Side-chain swaps in a minibinder against an Enterococcaceae alpha/beta hydrolase fold protein

A tyrosine on a target beta strand marked this site, offering its backbone to a binder strand and its ring to a binder helix. The target was an alpha/beta hydrolase fold domain-containing protein from Enterococcaceae, and the binder was a 63-residue minibinder. All structures and outcomes here reflect a model's predictions rather than bench measurements.

Target sequence: MFCLHGGNSAGAQIAAQFVATQTKSTYLSEFNLGQILDPEQIKGAVLYCGLYDLKEVLGQKSDDRFTKFFVNTVGWSLTGQKNWQDSQAIKQASVVDYITDKFPPTFVTDGNSYSFQEQGLTLVDRLKELNVPVTSLFFNDSDKEVTHKYQFHFTDPLAQKCYDMTKEFTASLF

Starting binder: MPPIILGIDYESEEEKEKFLKKLGLVIFSSKEVVKAFKKFAKLVFPGNYSKVKKSFQIAEPKN

Predicted structure:
């Protein structure tokens, strides 16, 4: 069941958006926020299991009852509106459309089962197109099931691999 | 020092503590960043701000 994963993935999604506002001034201005005064870039970003192209996820049409419930629940939660489709909030939350070459070095990961793997892969592809340093850990070519949030299965060797790669990534920033 | 932004949704405080310890990272607070994030998060996630706030962290290596 894929219900409520939107709440578990929101941290990575909104962190990516926040970083994008700091690195693209026209995006920042859409939120009517004060200018970020420090021109220095954020040192790096670590993004686990997020949604980065929300228009693709929330624009899906399905007769499946659980998919309809999930999409409407997430769309309503994000926008605060029953008529959330096509809202500016969904467009603005599709952060892949607002990444620039000023985005910091980034680490991205997700599992391959009951996950947002394609969302993470899309973000990685966008960062590579912009020549932004990106480190990624995905399991799209693996026969083994690696679930969303696999990194919290602390006895799993793949969780340890995730931690080792994250630690190496953060160490490389200094 | 410029921070590392962590976008990670922990299931519990125990998971958070184990994760940060494994990475050798210290969470810190900047009043300027927190203020900017609060304004931003209310515009993007008006119904879920408190949950999103808990999942966004700024960090630096232990020294």
């Amino acid at each position: 069941m894929f219900c409520l994963h939107g709440g578990n993935s929101a941290g990575a999604q909104i962190a990516a958006q926040f970083v994008a506002t700091q690195t693209k001034s026209t995006y920042l201005s859409e939120f009517n926020l004060g200018q970020i005064l420090d021109p220095e870039q954020i040192k790096g970003a670590v993004l686990y299991c997020g949604l980065y192209d929300l228009k693709e996820v929330l624009g899906q049409k399905s007769d499946d009852r659980f998919t309809k419930f999930f999409v409407n629940t997430v769309g309503w939660s994000l926008t605060g509106q029953k008529n959330w489709q096509d809202s500016q909030a969904i467009k603005q939350a599709s952060v892949v459309d607002y990444i620039t070459d000023k985005f910091p070095p980034t680490f991205v990961t997700d599992g391959n089962s009951y996950s947002f793997q394609e969302q993470g892969l899309t973000l990685v592809d966008r960062l590579k197109e912009l020549n932004v340093p990106v480190t990624s850990l995905f399991f799209n070519d693996s026969d083994k099931e690696v679930t969303h949030k696999y990194q919290f299965h602390f006895t799993d060797p793949l969780a340890q691999k995730c931690y080792d790669m994250t630690k190496e990534f953060t160490a490389s920033l200094f | 020092m410029p921070p590392i932004i962590l976008g990670i949704d922990y299931e519990s405080e125990e998971e958070k503590e184990k994760f940060l310890k494994k990475l050798g990272l210290v969470i810190f607070s900047s009043k300027e960043v927190v203020k900017a994030f609060k304004k931003f998060a209310k515009l993007v996630f008006p119904g879920n701000y408190s949950k999103v706030k808990k999942s966004f962290q700024i960090a630096e290596p232990k020294n």

At the start, the binder's first strand paired with the backbone of target Gly44, Val46 and that tyrosine, Tyr48. Its first helix lay against target Phe152 and Tyr163, while its second covered a hydrophobic patch around target Ile14, Phe18 and Phe31. Each variant was made from and compared with the parent, the best design up to that point, and its swaps were kept only if it ranked better.

Variant 1. P2N ranked better and became the parent. In the binder's opening loop, asparagine kept proline's contact with target Lys43 and also reached target Phe174, which binder Met1 released. Binder Pro3 gained target Gln41. A less rigid residue may have helped the chain settle just ahead of the paired strand.

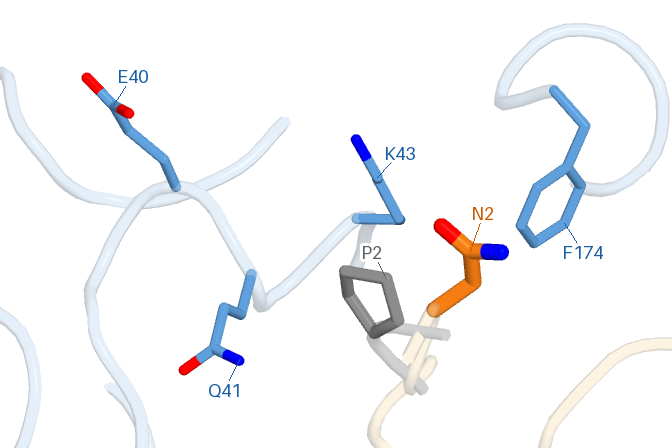
P2N beside target Gln41, Lys43 and Phe174, with the old side chain gray, the new one orange and target residues blue. Only one of the repeated predictions is pictured each time, with dashes for its possible hydrogen bonds; the text counts only contacts that most of the models share.

Variant 2. S55N+F56P was far less likely to bind, by the model, and could not be placed reliably. Binder Ser55 had only grazed the target, but Phe56, in the third strand, had rested on target Ile14, Ala15 and Phe18. Proline lacks both the aromatic ring and a backbone NH, making it the likelier culprit, though neither swap was isolated.

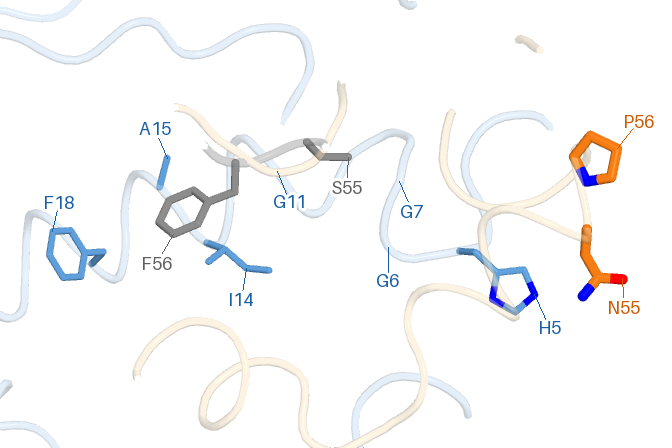
S55N+F56P overlaid on the parent's pose, near target Gly7, Ile14 and Phe18.

Variant 3. I4A+Q57E ranked far worse, with no dependable structure for the complex. Binder Ile4, on the first strand, had nestled against target Thr170, Leu173 and Phe174, whereas binder Gln57 had no lasting partner. Alanine was probably too short to cover that largely nonpolar patch.

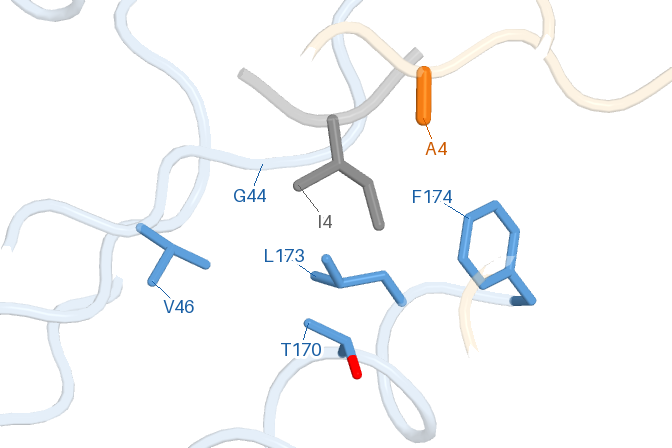
I4A on the parent's pose, facing target Thr170, Leu173 and Phe174.

Variant 4. I4A+E11D also ranked far worse, its placement uncertain. Besides trimming binder Ile4, it shortened the loop glutamate that had formed a salt bridge with target Lys149. The shared swap cast suspicion on Ala4, although it was never tested alone.

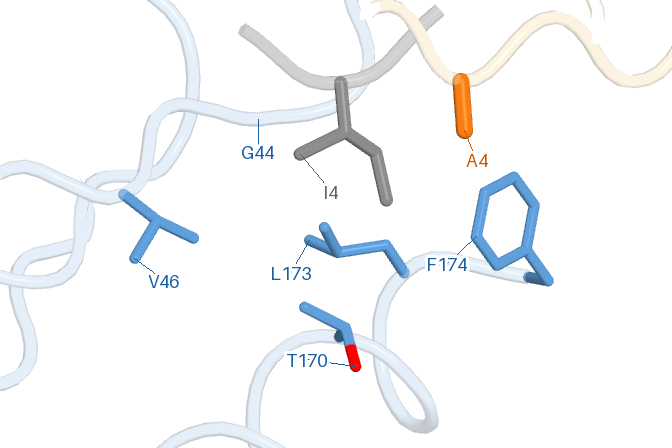
I4A on the parent's pose, with target Val46, Leu173 and Phe174.

Variant 5. With N2P+F45T, the model judged binding less likely. Binder Phe45, in the loop after the second helix, had touched target Gly6, Ala10, Ile14 and Leu78; threonine kept only Ile14. The binder shifted, and its Pro3 lost a backbone hydrogen bond to target Lys43. Both removing the ring and undoing P2N plausibly contributed.

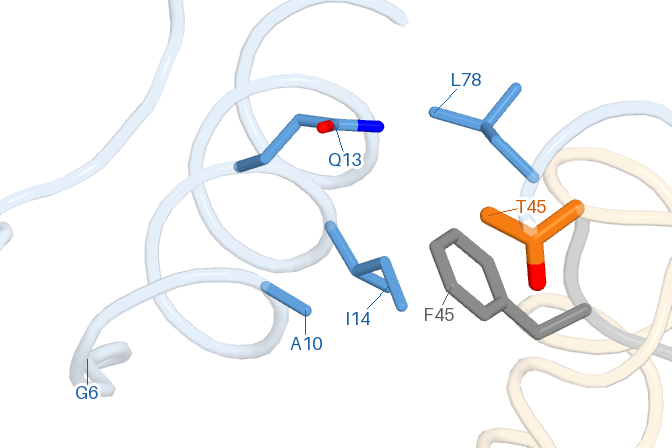
F45T among target Ala10, Ile14 and Leu78.

Variant 6. I5Y+N48L ranked far worse than the parent. Binder Tyr5 preserved the strand pairing but left target Ala15 for Leu37 and Ile42. In a binder loop, Leu48 met target Leu78, where asparagine had brushed target Ser77. Tyrosine may have been too bulky for the space beside the strand, but the contacts did not clearly explain the drop.

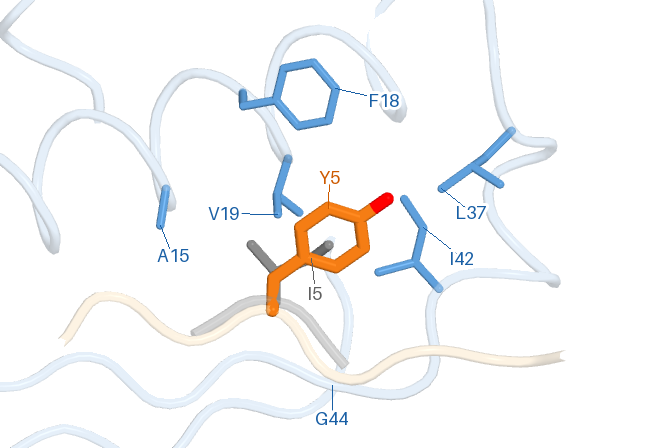
I5Y near target Ala15, Phe18, Leu37 and Ile42.

Variant 7. E15V made binding much less likely, by the model. Both side chains lay against target Phe152 from the binder's first helix, yet contacts with target Phe18, Gln41 and Phe174 disappeared elsewhere. Beta-branched valine suits helices poorly, so the cost may have come through the binder's own fold.

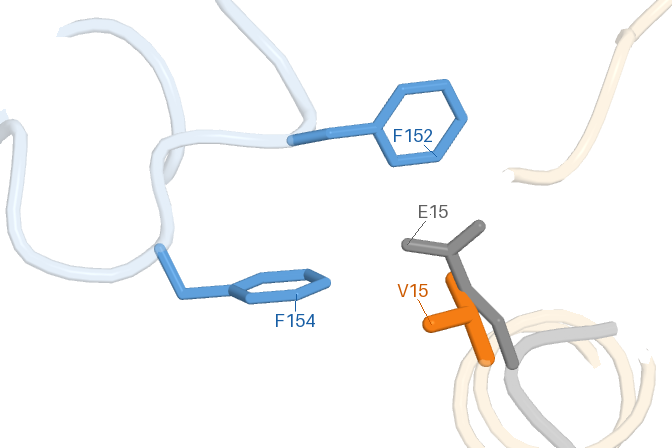
E15V beside target Phe152 and Phe154.

Variant 8. F56M ranked worse. The binder's third-strand ring had covered target Ile14, Ala15 and Phe18, while methionine only skimmed Ile14. A flexible chain apparently replaced the flat ring poorly, despite new contacts from binder Lys18 and Lys22 to target Phe154.

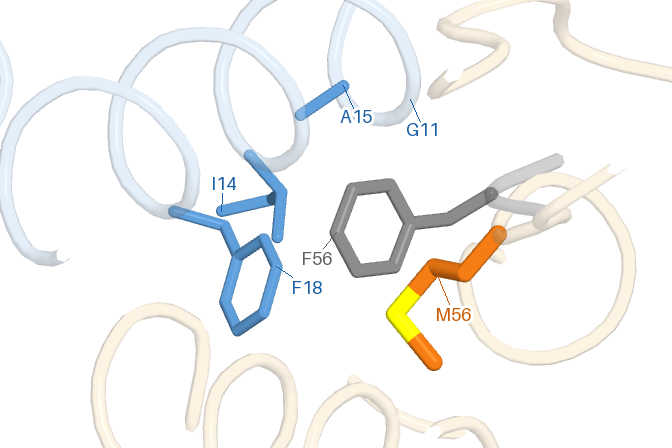
F56M facing target Ile14, Ala15 and Phe18.

Variant 9. I4R+D9T ranked far worse and gave no trustworthy pose. Binder Asp9, just past the first strand, had hydrogen-bonded to the backbone of target Ser9 and Gly11. Threonine probably could not match its carboxylate, while arginine brought a charge to binder Ile4's hydrophobic seat. Either could have been responsible.

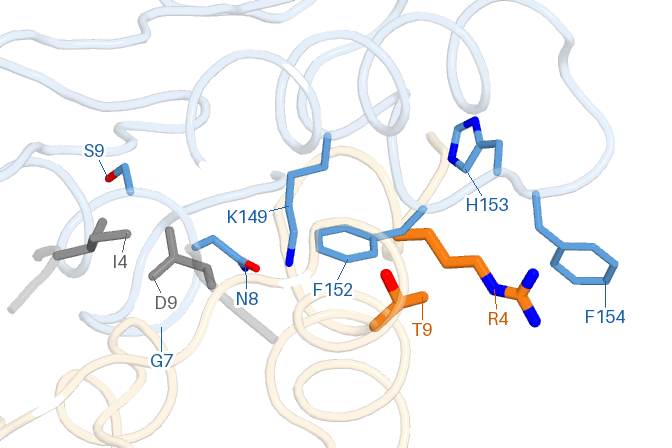
I4R+D9T on the parent's pose, with target Asn8, Ser9 and Lys149.

Variant 10. I4F was far less likely to bind, by the model, which found no convincing arrangement. Since this swap came alone, hydrophobicity was evidently not enough at binder position 4. Isoleucine's compact, strand-favoring shape probably mattered against target Thr170, Leu173 and Phe174, consistent with the alanine and arginine variants.

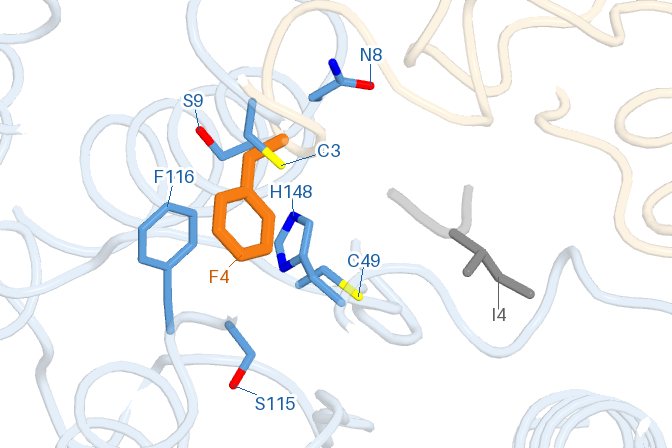
I4F overlaid on the parent's pose, with target Cys3, Asn8, Ser9 and Phe116.

Variant 11. For I8M+K51E, the ranking was far worse. Binder Ile8, at the first strand's exit, had leaned on target Val46 and Tyr48; methionine merely brushed target Asn8. In the binder's third helix, Glu51 lost lysine's faint touch on target Gly7. The lost hydrophobic packing seemed the larger change, though the charge reversal could also have mattered.

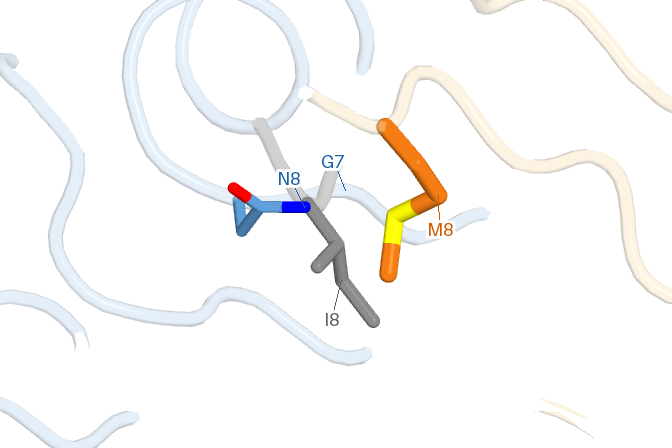
I8M near target Gly7 and Asn8, with the parent overlaid on the variant's pose.

Variant 12. F45N ranked far worse. Asparagine hydrogen-bonded to target Gln13 and still touched target Ile14 and Leu78, but the binder moved, its opening loop losing packing against target Leu37, Gln41 and Lys43. As with threonine, a small polar residue here accompanied a shifted pose, suggesting that the ring helped seat the binder.

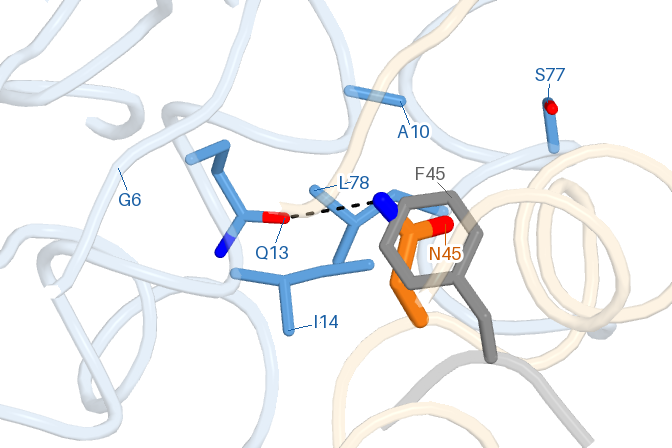
F45N among target Gln13, Ile14 and Leu78.

Variant 13. The model rated L23K+N48E far less likely to bind and could not settle its position. Binder Leu23, on the first helix, had lain against target Thr166 and Lys167, while binder Asn48 was peripheral. Replacing nonpolar packing with a positive charge beside a target lysine was a plausible cause, though not isolated.

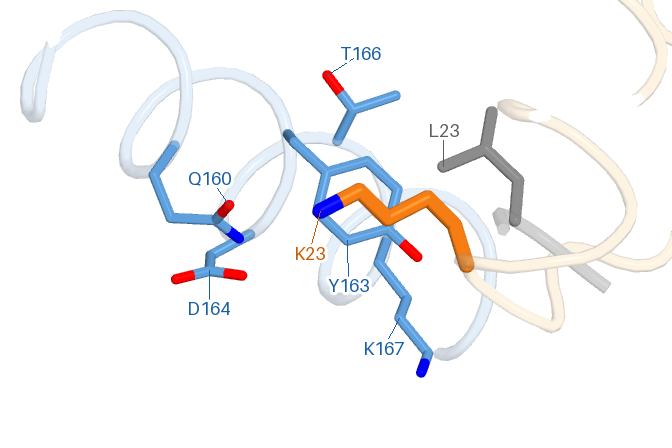
L23K on the parent's pose, near target Tyr163, Thr166 and Lys167.

Variant 14. V33T ranked far worse. From the binder's second helix, valine had touched target Ile36 and Leu37, and threonine held neither. The two side chains are nearly the same shape, so the loss likely came from offering a hydroxyl in place of a methyl to a greasy surface.

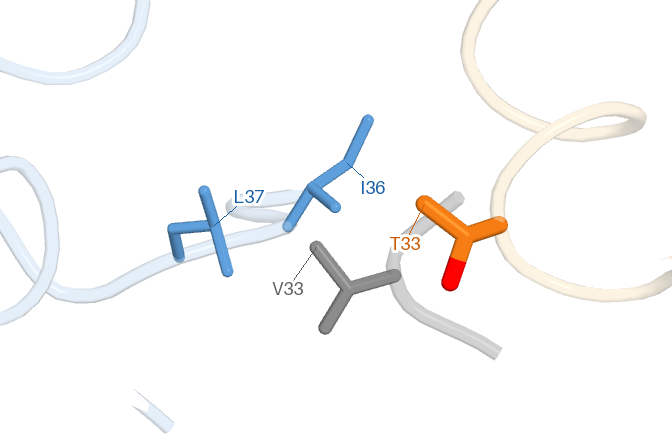
V33T beside target Ile36 and Leu37.

Variant 15. D9N+Y10E left binding far less likely, by the model, with the pose unresolved. Asparagine removed the charge from binder Asp9, which had engaged the backbone of target Ser9 and Gly11. Glutamate replaced a ring that only grazed target Phe152. Losing Asp9 was again suspect, but again came with another swap.

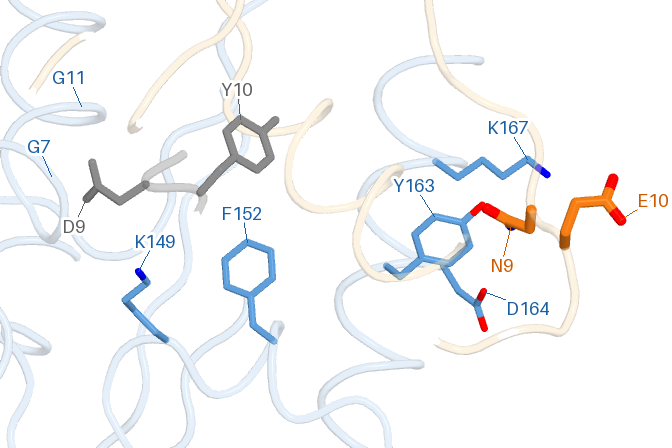
D9N+Y10E on the parent's pose, near target Gly11, Lys149 and Phe152.

Variant 16. A36T+F37L ranked worse. Both positions on the binder's second helix kept their partners, target Ile36 and Phe18 respectively, but binder Val33 lost target Leu37. The helix may have sat less snugly, although gains elsewhere left the contacts inconclusive.

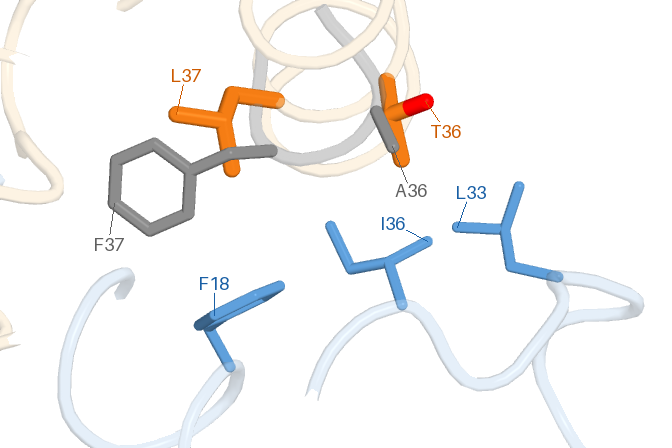
A36T+F37L with target Phe18, Leu33 and Ile36.

Variant 17. Y10F+F19Y was more likely to bind, by the model, and became the parent. On the binder's first helix, Tyr19 kept the ring against target Tyr48 and Tyr163, gave up target Phe152 and added a hydrogen bond to Tyr48. Binder Phe10 made no persistent contact, where tyrosine had skimmed target Phe152. The new hydrogen bond was an appealing explanation, but the swaps were not separated.

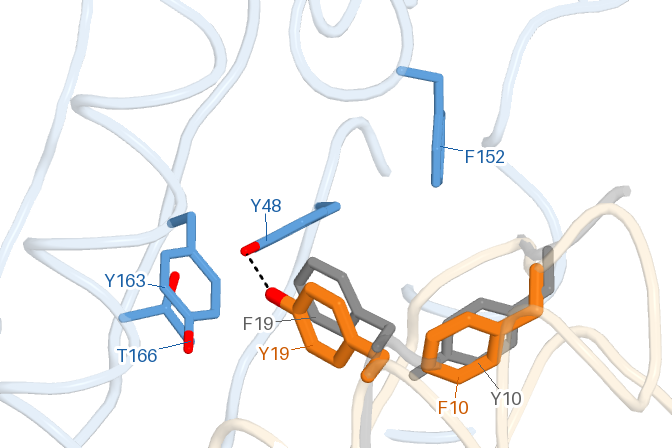
Y10F+F19Y near target Tyr48, Phe152 and Tyr163.

Variant 18. F40Y+F56Y ranked far worse than that new parent. On the binder's second helix, Tyr40 retained target Phe18, Thr21 and Leu33 but lost phenylalanine's contacts with Ile14, Gln17 and Phe31. Binder position 56 touched target Ile14 both before and after. A hydroxyl may have fitted poorly in the mostly nonpolar hollow around position 40, though Tyr56 could have shared the blame.

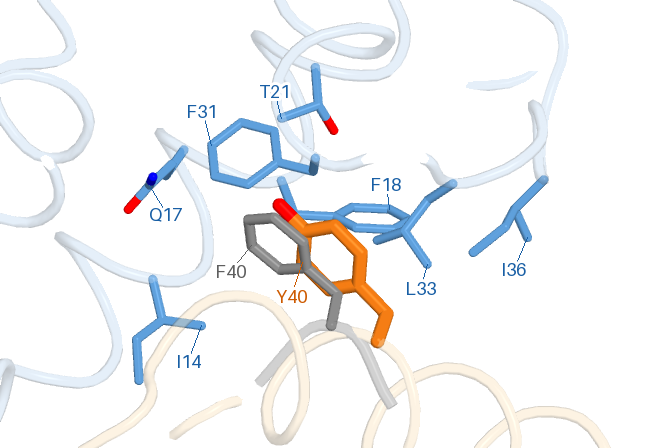
F40Y among target Ile14, Gln17, Phe18 and Phe31.

Variant 19. L6I+V52I ranked better, and both swaps were kept. Binder Ile6 only lightly touched target Ala15 and Val46, where leucine had packed against Val46. In the binder's third helix, Ile52 kept valine's partners, target Ala10 and Ile14, while binder Phe37 and Phe56 lost Ile14. The contacts did not explain the gain; isoleucine's strand preference at position 6 or its extra bulk at 52 may have helped.

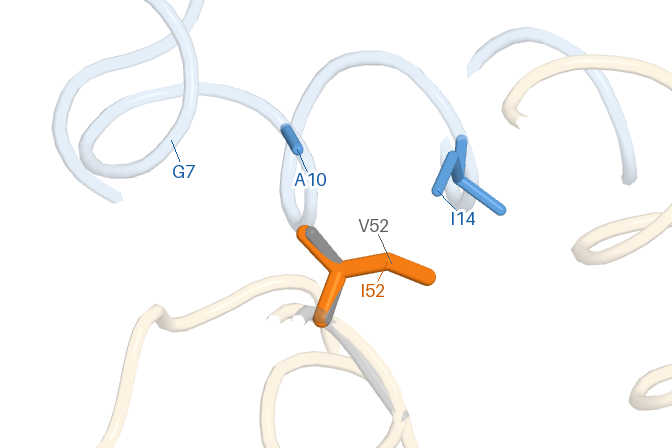
V52I beside target Gly7, Ala10 and Ile14.

The best design overall carried P2N+L6I+Y10F+F19Y+V52I. It ranked far better than the start, and its interface was predicted with confidence.

Final binder: MNPIIIGIDFESEEEKEKYLKKLGLVIFSSKEVVKAFKKFAKLVFPGNYSKIKKSFQIAEPKN

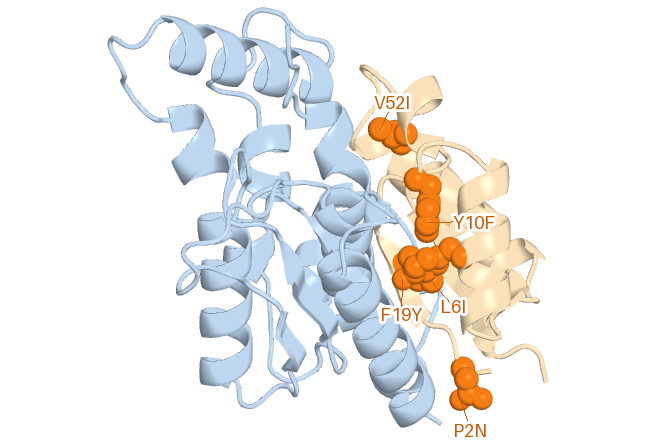
The whole final complex, with the target pale blue, the binder pale orange and side chains that differ from the start as orange spheres.

The predictions favored a binder strand paired with target Gly44, Val46 and Tyr48 and lined with compact, branched hydrophobic residues. Binder Ile4 covered target Thr170, Leu173 and Phe174, with binder Ile5 against target Ala15, Phe18 and Val19, and binder Ile8 against target Tyr48. Asparagine was preferred to proline at binder position 2. Beyond the strand, the best designs kept binder Asp9 at the backbone of target Ser9 and Gly11, and binder Glu11 at target Lys149, although neither was changed alone.

On the binder's first helix, the favored set was Glu15 beside target Phe152, Tyr19 hydrogen-bonded to target Tyr48, and nonpolar Leu23 against target Tyr163, Thr166 and Lys167. Across the site, binder Val33, Phe37, Phe40, Phe45 and Ile52 gave hydrophobic cover to target Ile14, Phe18, Phe31, Ile36 and Leu78. Phenylalanine also outranked methionine at binder position 56, though it was no longer a contact in the final design.

The clearest things to avoid, judging by predictions for single swaps, were an aromatic ring at binder position 4, valine at helical position 15, and small polar residues at 33 or 45. Paired swaps argued more tentatively against shrinking or charging position 4, replacing Asp9, putting lysine at 23, or placing tyrosine at 5 or 40.